Design review of a nanobody against a DsrE family protein

The target was a DsrE family protein from Halobacteriales, possibly a single domain of it. The binder was a 112-residue nanobody, numbered sequentially along its chain.

Target sequence: MQVVFHHARREEAEHVLANVENLLGDDTVAVEDVAVVANADGVRTLTARSEHAIRVRTLREDDGVRFAACRNSLRSRDIEASALADGVETVPAGVGELARLQDDGYGYVKD

Starting design: EVQLVESGGGLVQAGGSLRLSCVASGITFGGYATAWYRQPPGNERDWVATIALRKTNYADSVKGRFTVSRDNAKNTLYLQMNSLEPEDTATYYCWDKKHDIWGQGTLVTVSS

Folding the sequences together gives this model.
């Protein structure tokens, strides 16, 4: 099973990350890949100065979760790609990445 | 009941190869990290390799020689060990992060 979490609302960051962790711990689901795609204000959660930066790093480094930020959303908020936490990827448009992943068979989970 | 069972150990000459297997029952290897550790005779248990989702990490002493992989359909963790050295002699253990459980181990002996 492959799952993508959409993170668009900064205030939902705790729920998104908790749901990623809950999915990883759910013995009833055989998970092969997990991605988090942030757009809109959700991109702020993926910055190096985010209060969630350590949790994002742990999920990425220890559990192999992929994090991607929408470049359009970064640009509209004057956030440089260099301000993202280490290992966070960028994609041209978050919705485009969500569409590609779902076309590749990822289940979609909204924030 | 949750159980991890390692297999594939044995006696091999230096420079040889072995593949270890760890089969889980009572759980699935989900998205949490699973790892190989080893305990050389008379020594502490040392970390060898970890696999989670899309990521693998290795101890410096085994990089380039060992490969960890996981087959979710078979609920099995593997360790491919190439270019074995006498220093690789140890009991190898499988560990599951989510449940903090260990297998009973499989002995690997590398002779010169």
């Amino acid at each position: 099973m492959q799952v993508v979490f959409h993170h668009a609302r900064r205030e939902e960051a705790e729920h998104v990350l908790a749901n990623v962790e809950n999915l990883l711990g759910d013995d009833t689901v055989a998970v092969e890949d997990v991605a988090v795609v942030a757009n809109a204000d959700g991109v702020r959660t993926l910055t190096a100065r985010s209060e969630h930066a350590i949790r994002v790093r742990t999920l990425r480094e220890d559990d192999g979760v992929r994090f991607a930020a929408c470049r359009n959303s970064l640009r509209s908020r004057d956030i440089e790609a260099s301000a993202l936490a280490d290992g966070v990827e960028t994609v041209p448009a978050g919705v485009g990445e969500l569409a590609r992943l779902q076309d590749d068979g990822y289940g979609y989970v909204k924030d | 009941e949750v159980q991890l069972v390692e297999s594939g150990g044995g006696l091999v000459q230096a420079g040889g190869s072995l593949r270890l297997s760890c089969v889980a029952s009572g759980i699935t290897f989900g998205g949490y990290a699973t790892a190989w550790y080893r305990q050389p005779p008379g020594n502490e248990r040392d970390w060898v390799a970890t696999i989670a989702l899309r990521k693998t990490n290795y101890a410096d002493s085994v990089k380039g020689r060992f490969t960890v992989s996981r087959d979710n359909a078979k609920n099995t963790l593997y360790l491919q060990m190439n270019s074995l050295e006498p220093e690789d002699t140890a009991t190898y253990y499988c560990w599951d992060k989510k449940h903090d459980i260990w297998g009973q181990g499989t002995l690997v002996t590398v002779s010169s």

The site was largely acidic and spanned two stretches of the target: L24 to V34, running from a helix through a loop into a strand, and R60 to V65, a helix end and the loop after it. All structures and changes in binding described here were computed, not measured. Each mutant was built on the reference, the best design up to that point, and compared with it.

Mutant 1. Against the reference, G30->P + R54->Y + K97->I lost on predicted affinity. The binder's R54, in CDR2, had formed a salt bridge with target D33, while G30 in CDR1 and K97 in CDR3 only grazed the target. The mutant had no reliable pose. Removing two positive charges near an acidic surface may have hurt, as may proline's rigid backbone.

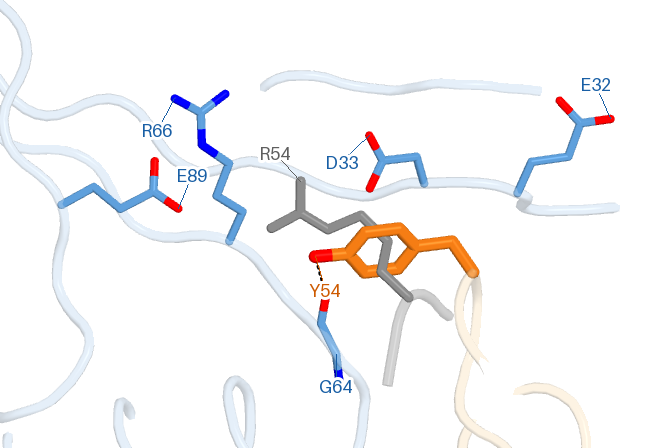
R54->Y near target E32, D33 and G64, with the old side chain gray, the new one orange and target residues blue. In every panel, a dashed line is a polar contact in that particular model; some don't hold up in repeat predictions, and the text doesn't count them.

Mutant 2. The model said G31->F + Y32->I + K55->Y weakened the interface. In CDR1, Y32 had hydrogen-bonded to the backbone of target E21 and rested on L24 and G25, with the binder's G31 marginally in contact. K55 in CDR2 had lain against target E61 and G64. Isoleucine cannot make tyrosine's hydrogen bond, but with no dependable pose the cause remained open.

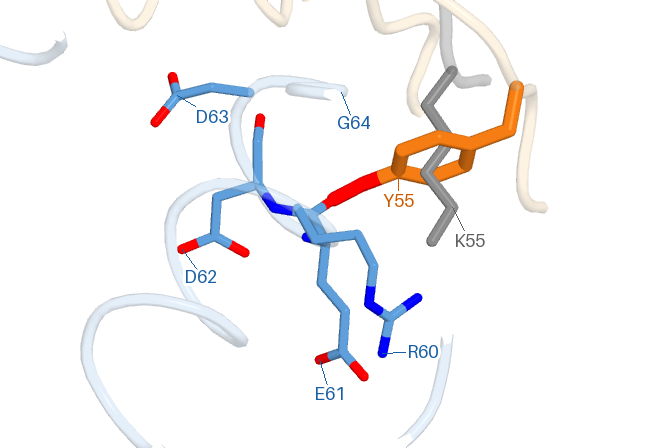
K55->Y beside target R60, E61 and G64.

Mutant 3. For K55->N, predicted binding moved in neither direction to speak of. The binder's lysine had sat near the like charge of target R60. Neutral asparagine would remove that repulsion, but also any attraction to target E61. The pose was too uncertain to show such a trade, and K55 stayed.

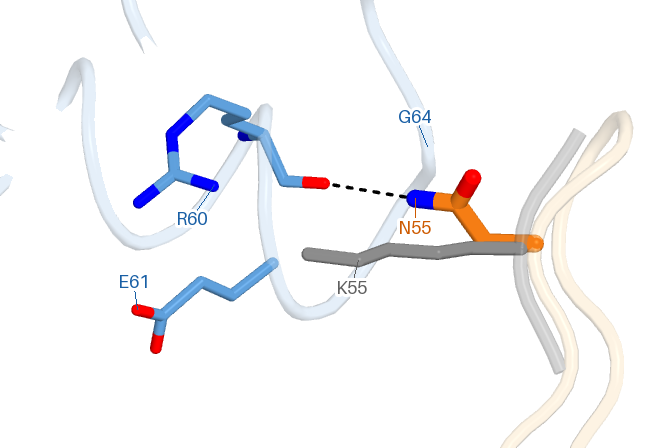
K55->N with target R60, E61 and G64.

Mutant 4. With A33->I + L53->I + N57->D, computed affinity decreased. L53 in CDR2 had been nestled among target L24, V31, E32, V34 and D63 to V65, whereas the binder's A33 and N57 only brushed the acidic E61 to D63 stretch. No clear pose emerged. Isoleucine branches closer to the backbone than leucine and may have fitted poorly, though the other mutations could also have contributed.

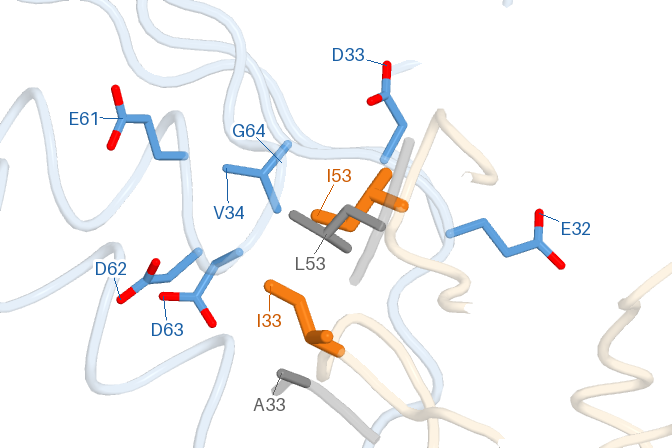
L53->I and A33->I facing target E32 to V34 and E61 to G64.

Mutant 5. The A33->L mutant probably bound worse, by the prediction, and could not be placed with confidence. The CDR1 alanine had sat at the edge of target D62 and D63. A bulky hydrophobic group there might crowd the carboxylates and shield them from water while offering nothing in return.

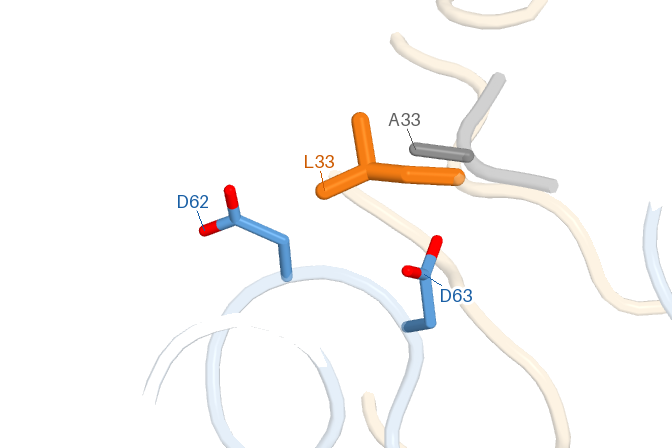
A33->L next to target D62 and D63.

Mutant 6. R54->K beat the reference on predicted affinity and replaced it. The binder's arginine had been salt-bridged to target D33. Lysine still lay against D33, without the bridge, and hydrogen-bonded to target Q2. Its slimmer tip seemingly suited these strand residues better while preserving the positive charge.

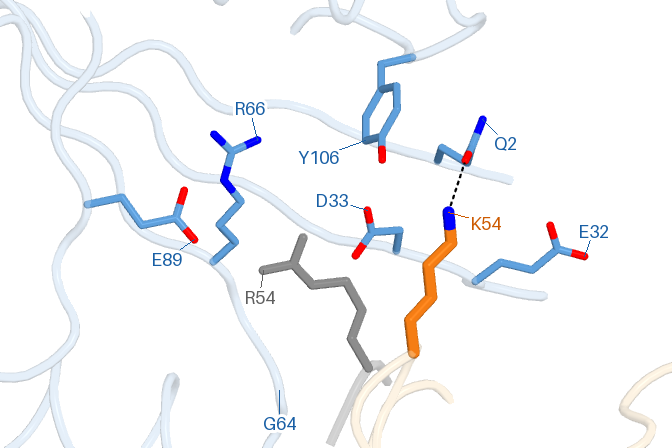
R54->K among target Q2, E32 and D33.

Mutant 7. According to the model, G31->F + K97->N + K98->L greatly weakened the interface, leaving no trustworthy pose. In the reference, the binder's G31 made a backbone-to-backbone hydrogen bond with target L24, K97 a salt bridge with target D63, and K98 a contact with target G25. Losing both CDR3 charges and putting a ring on the closely placed glycine were each plausible causes.

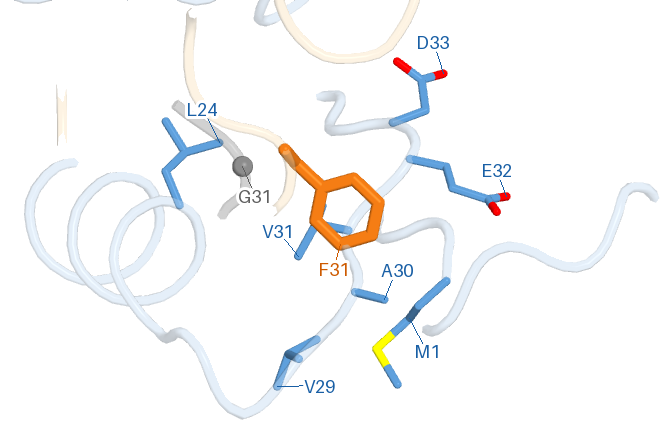
G31->F laid onto the reference's pose, near target L24, V29 and V31.

Mutant 8. F29->Y + G30->I + N57->D moved predicted binding upward, and all three were carried forward. The binder's F29 had lacked a steady contact, but Y29 settled against the target's T28, V29 and A30 loop. Binder positions 30 and 57 went from glancing contacts to none that persisted. Elsewhere, the binder's Y32 left target G25 and hydrogen-bonded to D63, its K98 bonded to the backbone of target L24, and its K55 was no longer close to target R60. Tyrosine's broad face suited the loop's small side chains, but its share of the gain was not isolated.

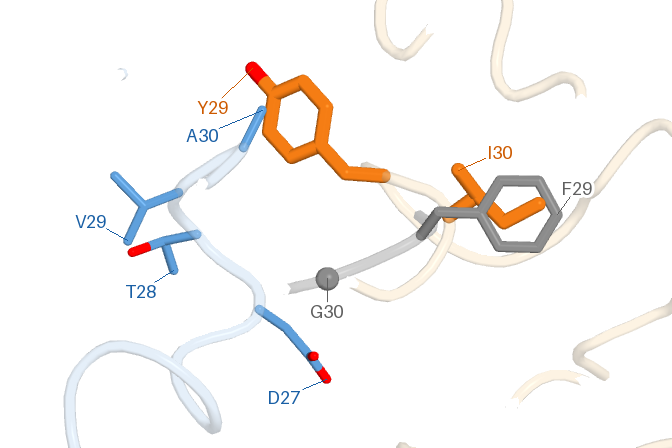
F29->Y and G30->I by target D27 to A30, with the old binder laid onto the new pose.

Mutant 9. On Y32->W, the modelled affinity fell. Like tyrosine, the binder's tryptophan lay against target L24 and D63 and hydrogen-bonded to D63, so its own contacts did not explain the drop. The bond from binder K98 to the target L24 backbone disappeared, suggesting that the larger ring disturbed its surroundings.

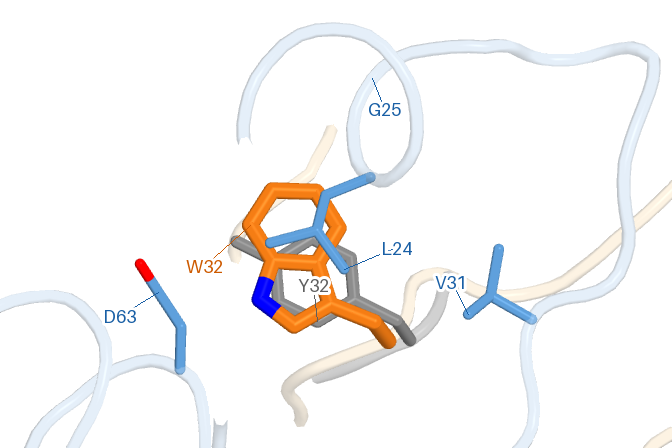
Y32->W between target L24 and D63.

Mutant 10. L53->I, on its own, was expected to bind far worse. The binder's leucine had filled a hollow lined by target L24, V31 to V34, G64 and V65, and its isomer gave no convincing pose. Because size and hydrophobicity were nearly unchanged, shape was the likely problem.

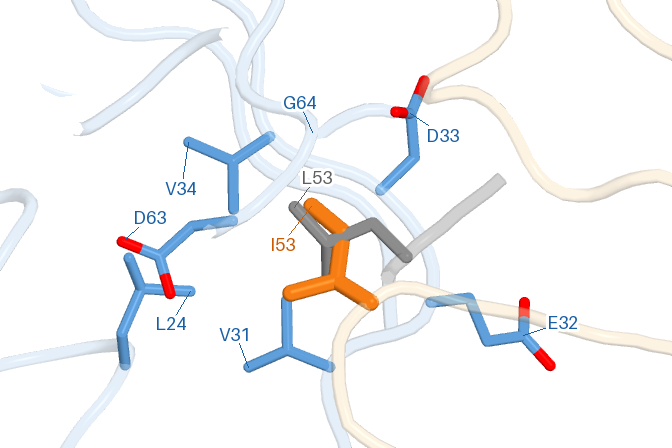
L53->I amid target L24, V31, V34 and G64.

Mutant 11. Y29->L + Y32->L + L53->Y lost heavily to the reference on computed affinity. It removed the binder's rings from the target's T28 to A30 loop and from L24 and D63, and put a large polar ring where leucine had been enclosed. No firm pose remained to show which disruption mattered most.

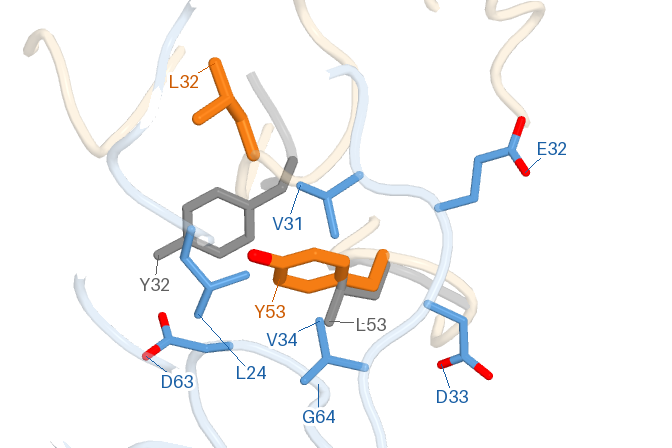
L53->Y and Y32->L laid onto the reference's pose, near target L24, V31, V34 and D63.

Mutant 12. The model had L53->W weakening the interface severely, with no reliable placement of the binder. The hollow between target L24, V31, V34 and V65 presumably could not accommodate an indole. Together with the isoleucine result, this suggested that close fit mattered more than hydrophobic bulk.

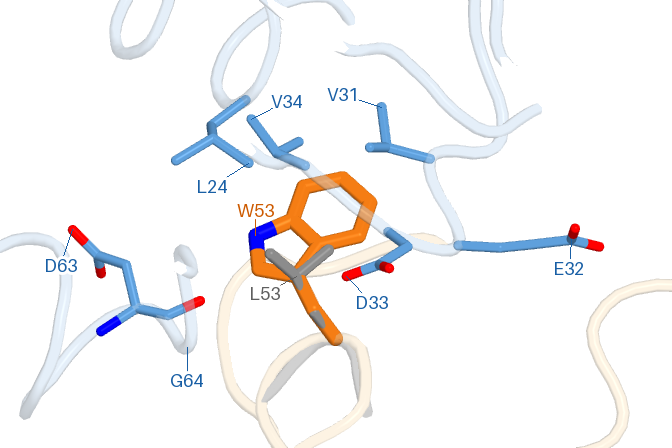
L53->W laid onto the reference's pose, among target L24, V31 and V34.

Mutant 13. Y32->S sent predicted binding sharply downward and left the pose unresolved. Serine kept a hydroxyl, but was probably too short to cover target L24 or reach target D63 as the binder's tyrosine had. With tryptophan also inferior, tyrosine appeared to have the size and reach this position needed.

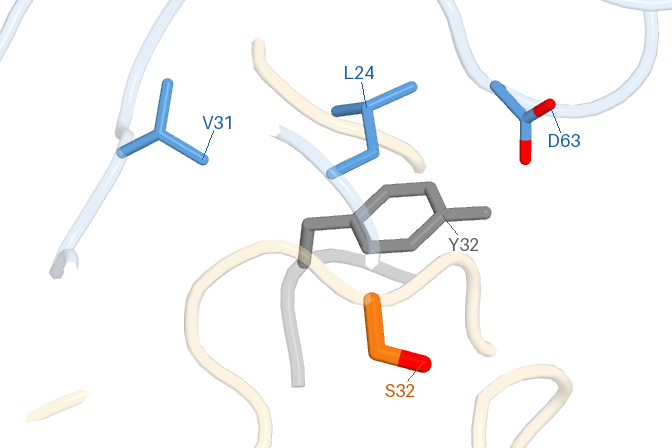
Y32->S with target L24, V31 and D63.

Mutant 14. For T28->F + Y32->F + L53->M, computed affinity decreased greatly, and no dependable pose was found. The binder's T28 had only skimmed target D27. Phenylalanine at 32 lacked the hydroxyl for bonding to target D63, and methionine at 53 put a flexible, unbranched chain in leucine's hollow. These seemed the likelier causes, though neither was tested alone.

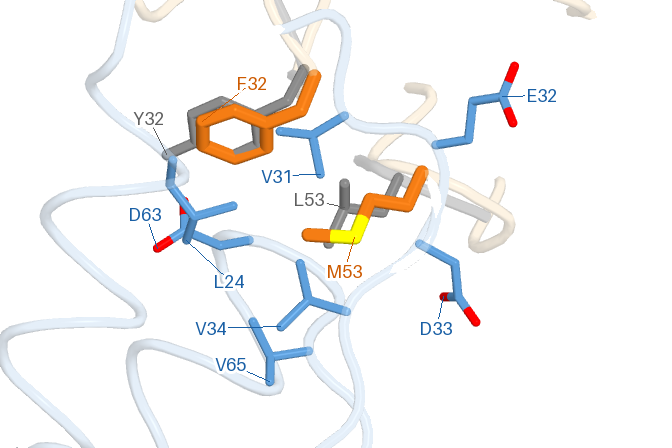
L53->M and Y32->F near target L24, V31, V34 and D63.

Mutant 15. The A52->K mutant was predicted to bind better and became the reference. The CDR2 alanine had touched only target D63. Lysine lay along both D62 and D63 and hydrogen-bonded to the backbone of target E61, while binder N72 gained a contact with target A30. A long, positive side chain plausibly complemented this acidic helix end, although no salt bridge from it was seen.

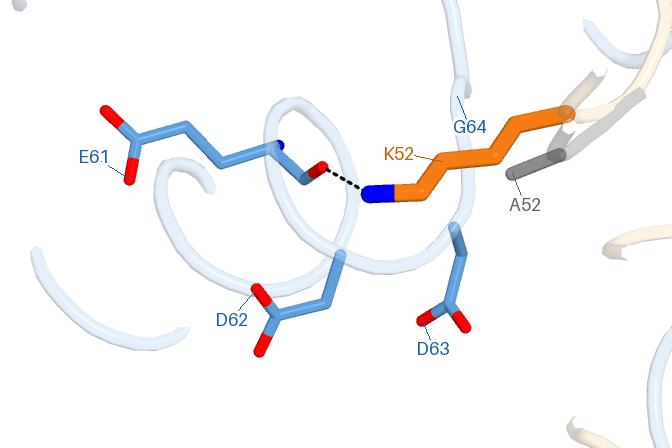
A52->K alongside target E61, D62 and D63.

Mutant 16. Against the reference, T28->K + A33->S + T34->L won on predicted affinity, and all three were kept. These CDR1 positions did little directly: K28 grazed target D27 and T28, S33 newly grazed target D62, and L34 had no steady contact. Binder H99 gained a hydrogen bond to target D27, but K52 lost its contact with target D63, and K97 lost its salt bridge to D63 and its bond to the D62 backbone. These mixed changes did not clearly account for the gain.

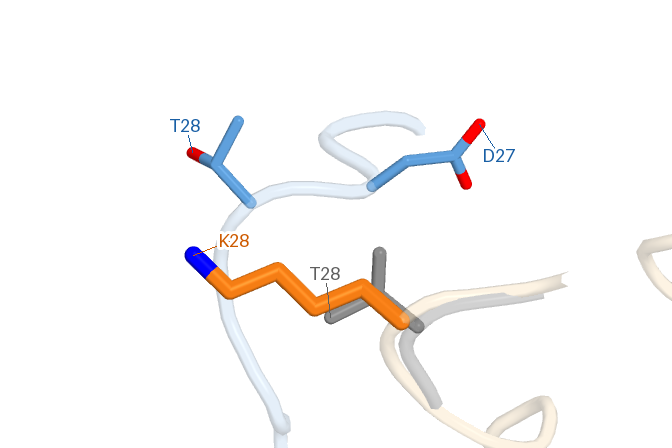
T28->K beside target D27 and T28.

Mutant 16 was the best design overall, with a confidently modelled interface and far better predicted binding than the start. It carried T28->K + F29->Y + G30->I + A33->S + T34->L + A52->K + R54->K + N57->D.

Final design: EVQLVESGGGLVQAGGSLRLSCVASGIKYIGYSLAWYRQPPGNERDWVATIKLKKTDYADSVKGRFTVSRDNAKNTLYLQMNSLEPEDTATYYCWDKKHDIWGQGTLVTVSS

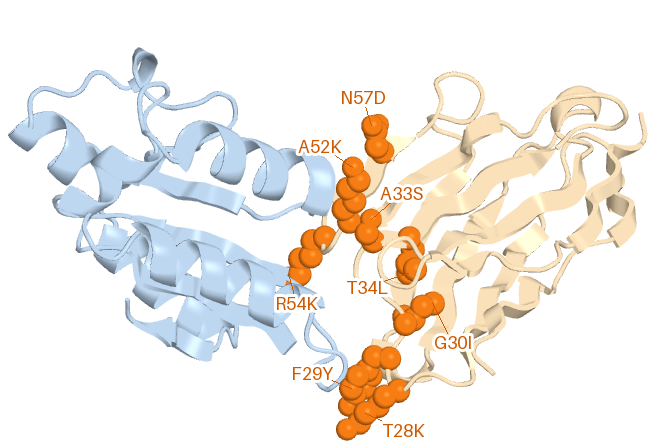
The final complex, with the target pale blue, the binder pale orange and side chains that differ from the start as orange spheres.

The predictions favored a binder with a closely fitted hydrophobic center and positive or polar groups around it. The center was leucine at binder position 53, in the hollow formed by target L24, V31, V34 and V65, and tyrosine at 32, covering target L24 and bonding to D63. Tyrosine at 29 covered the target's T28 to A30 loop, though it was only tested alongside other mutations. Around these, lysine was favored at 52 for target E61 and D62, and at 54 for target Q2 and D33. In CDR3, K98 held the target's L24 backbone, G25 and D27, with H99 also bonding to D27. Position 55 seemed less demanding, as asparagine roughly matched lysine. The predictions argued against reshaping or enlarging the binder's L53, replacing its Y32, or putting hydrophobic bulk at its position 33. Less certainly, since these came only in combinations, they also discouraged a ring at binder position 31 and removing positive charge from 54 or CDR3.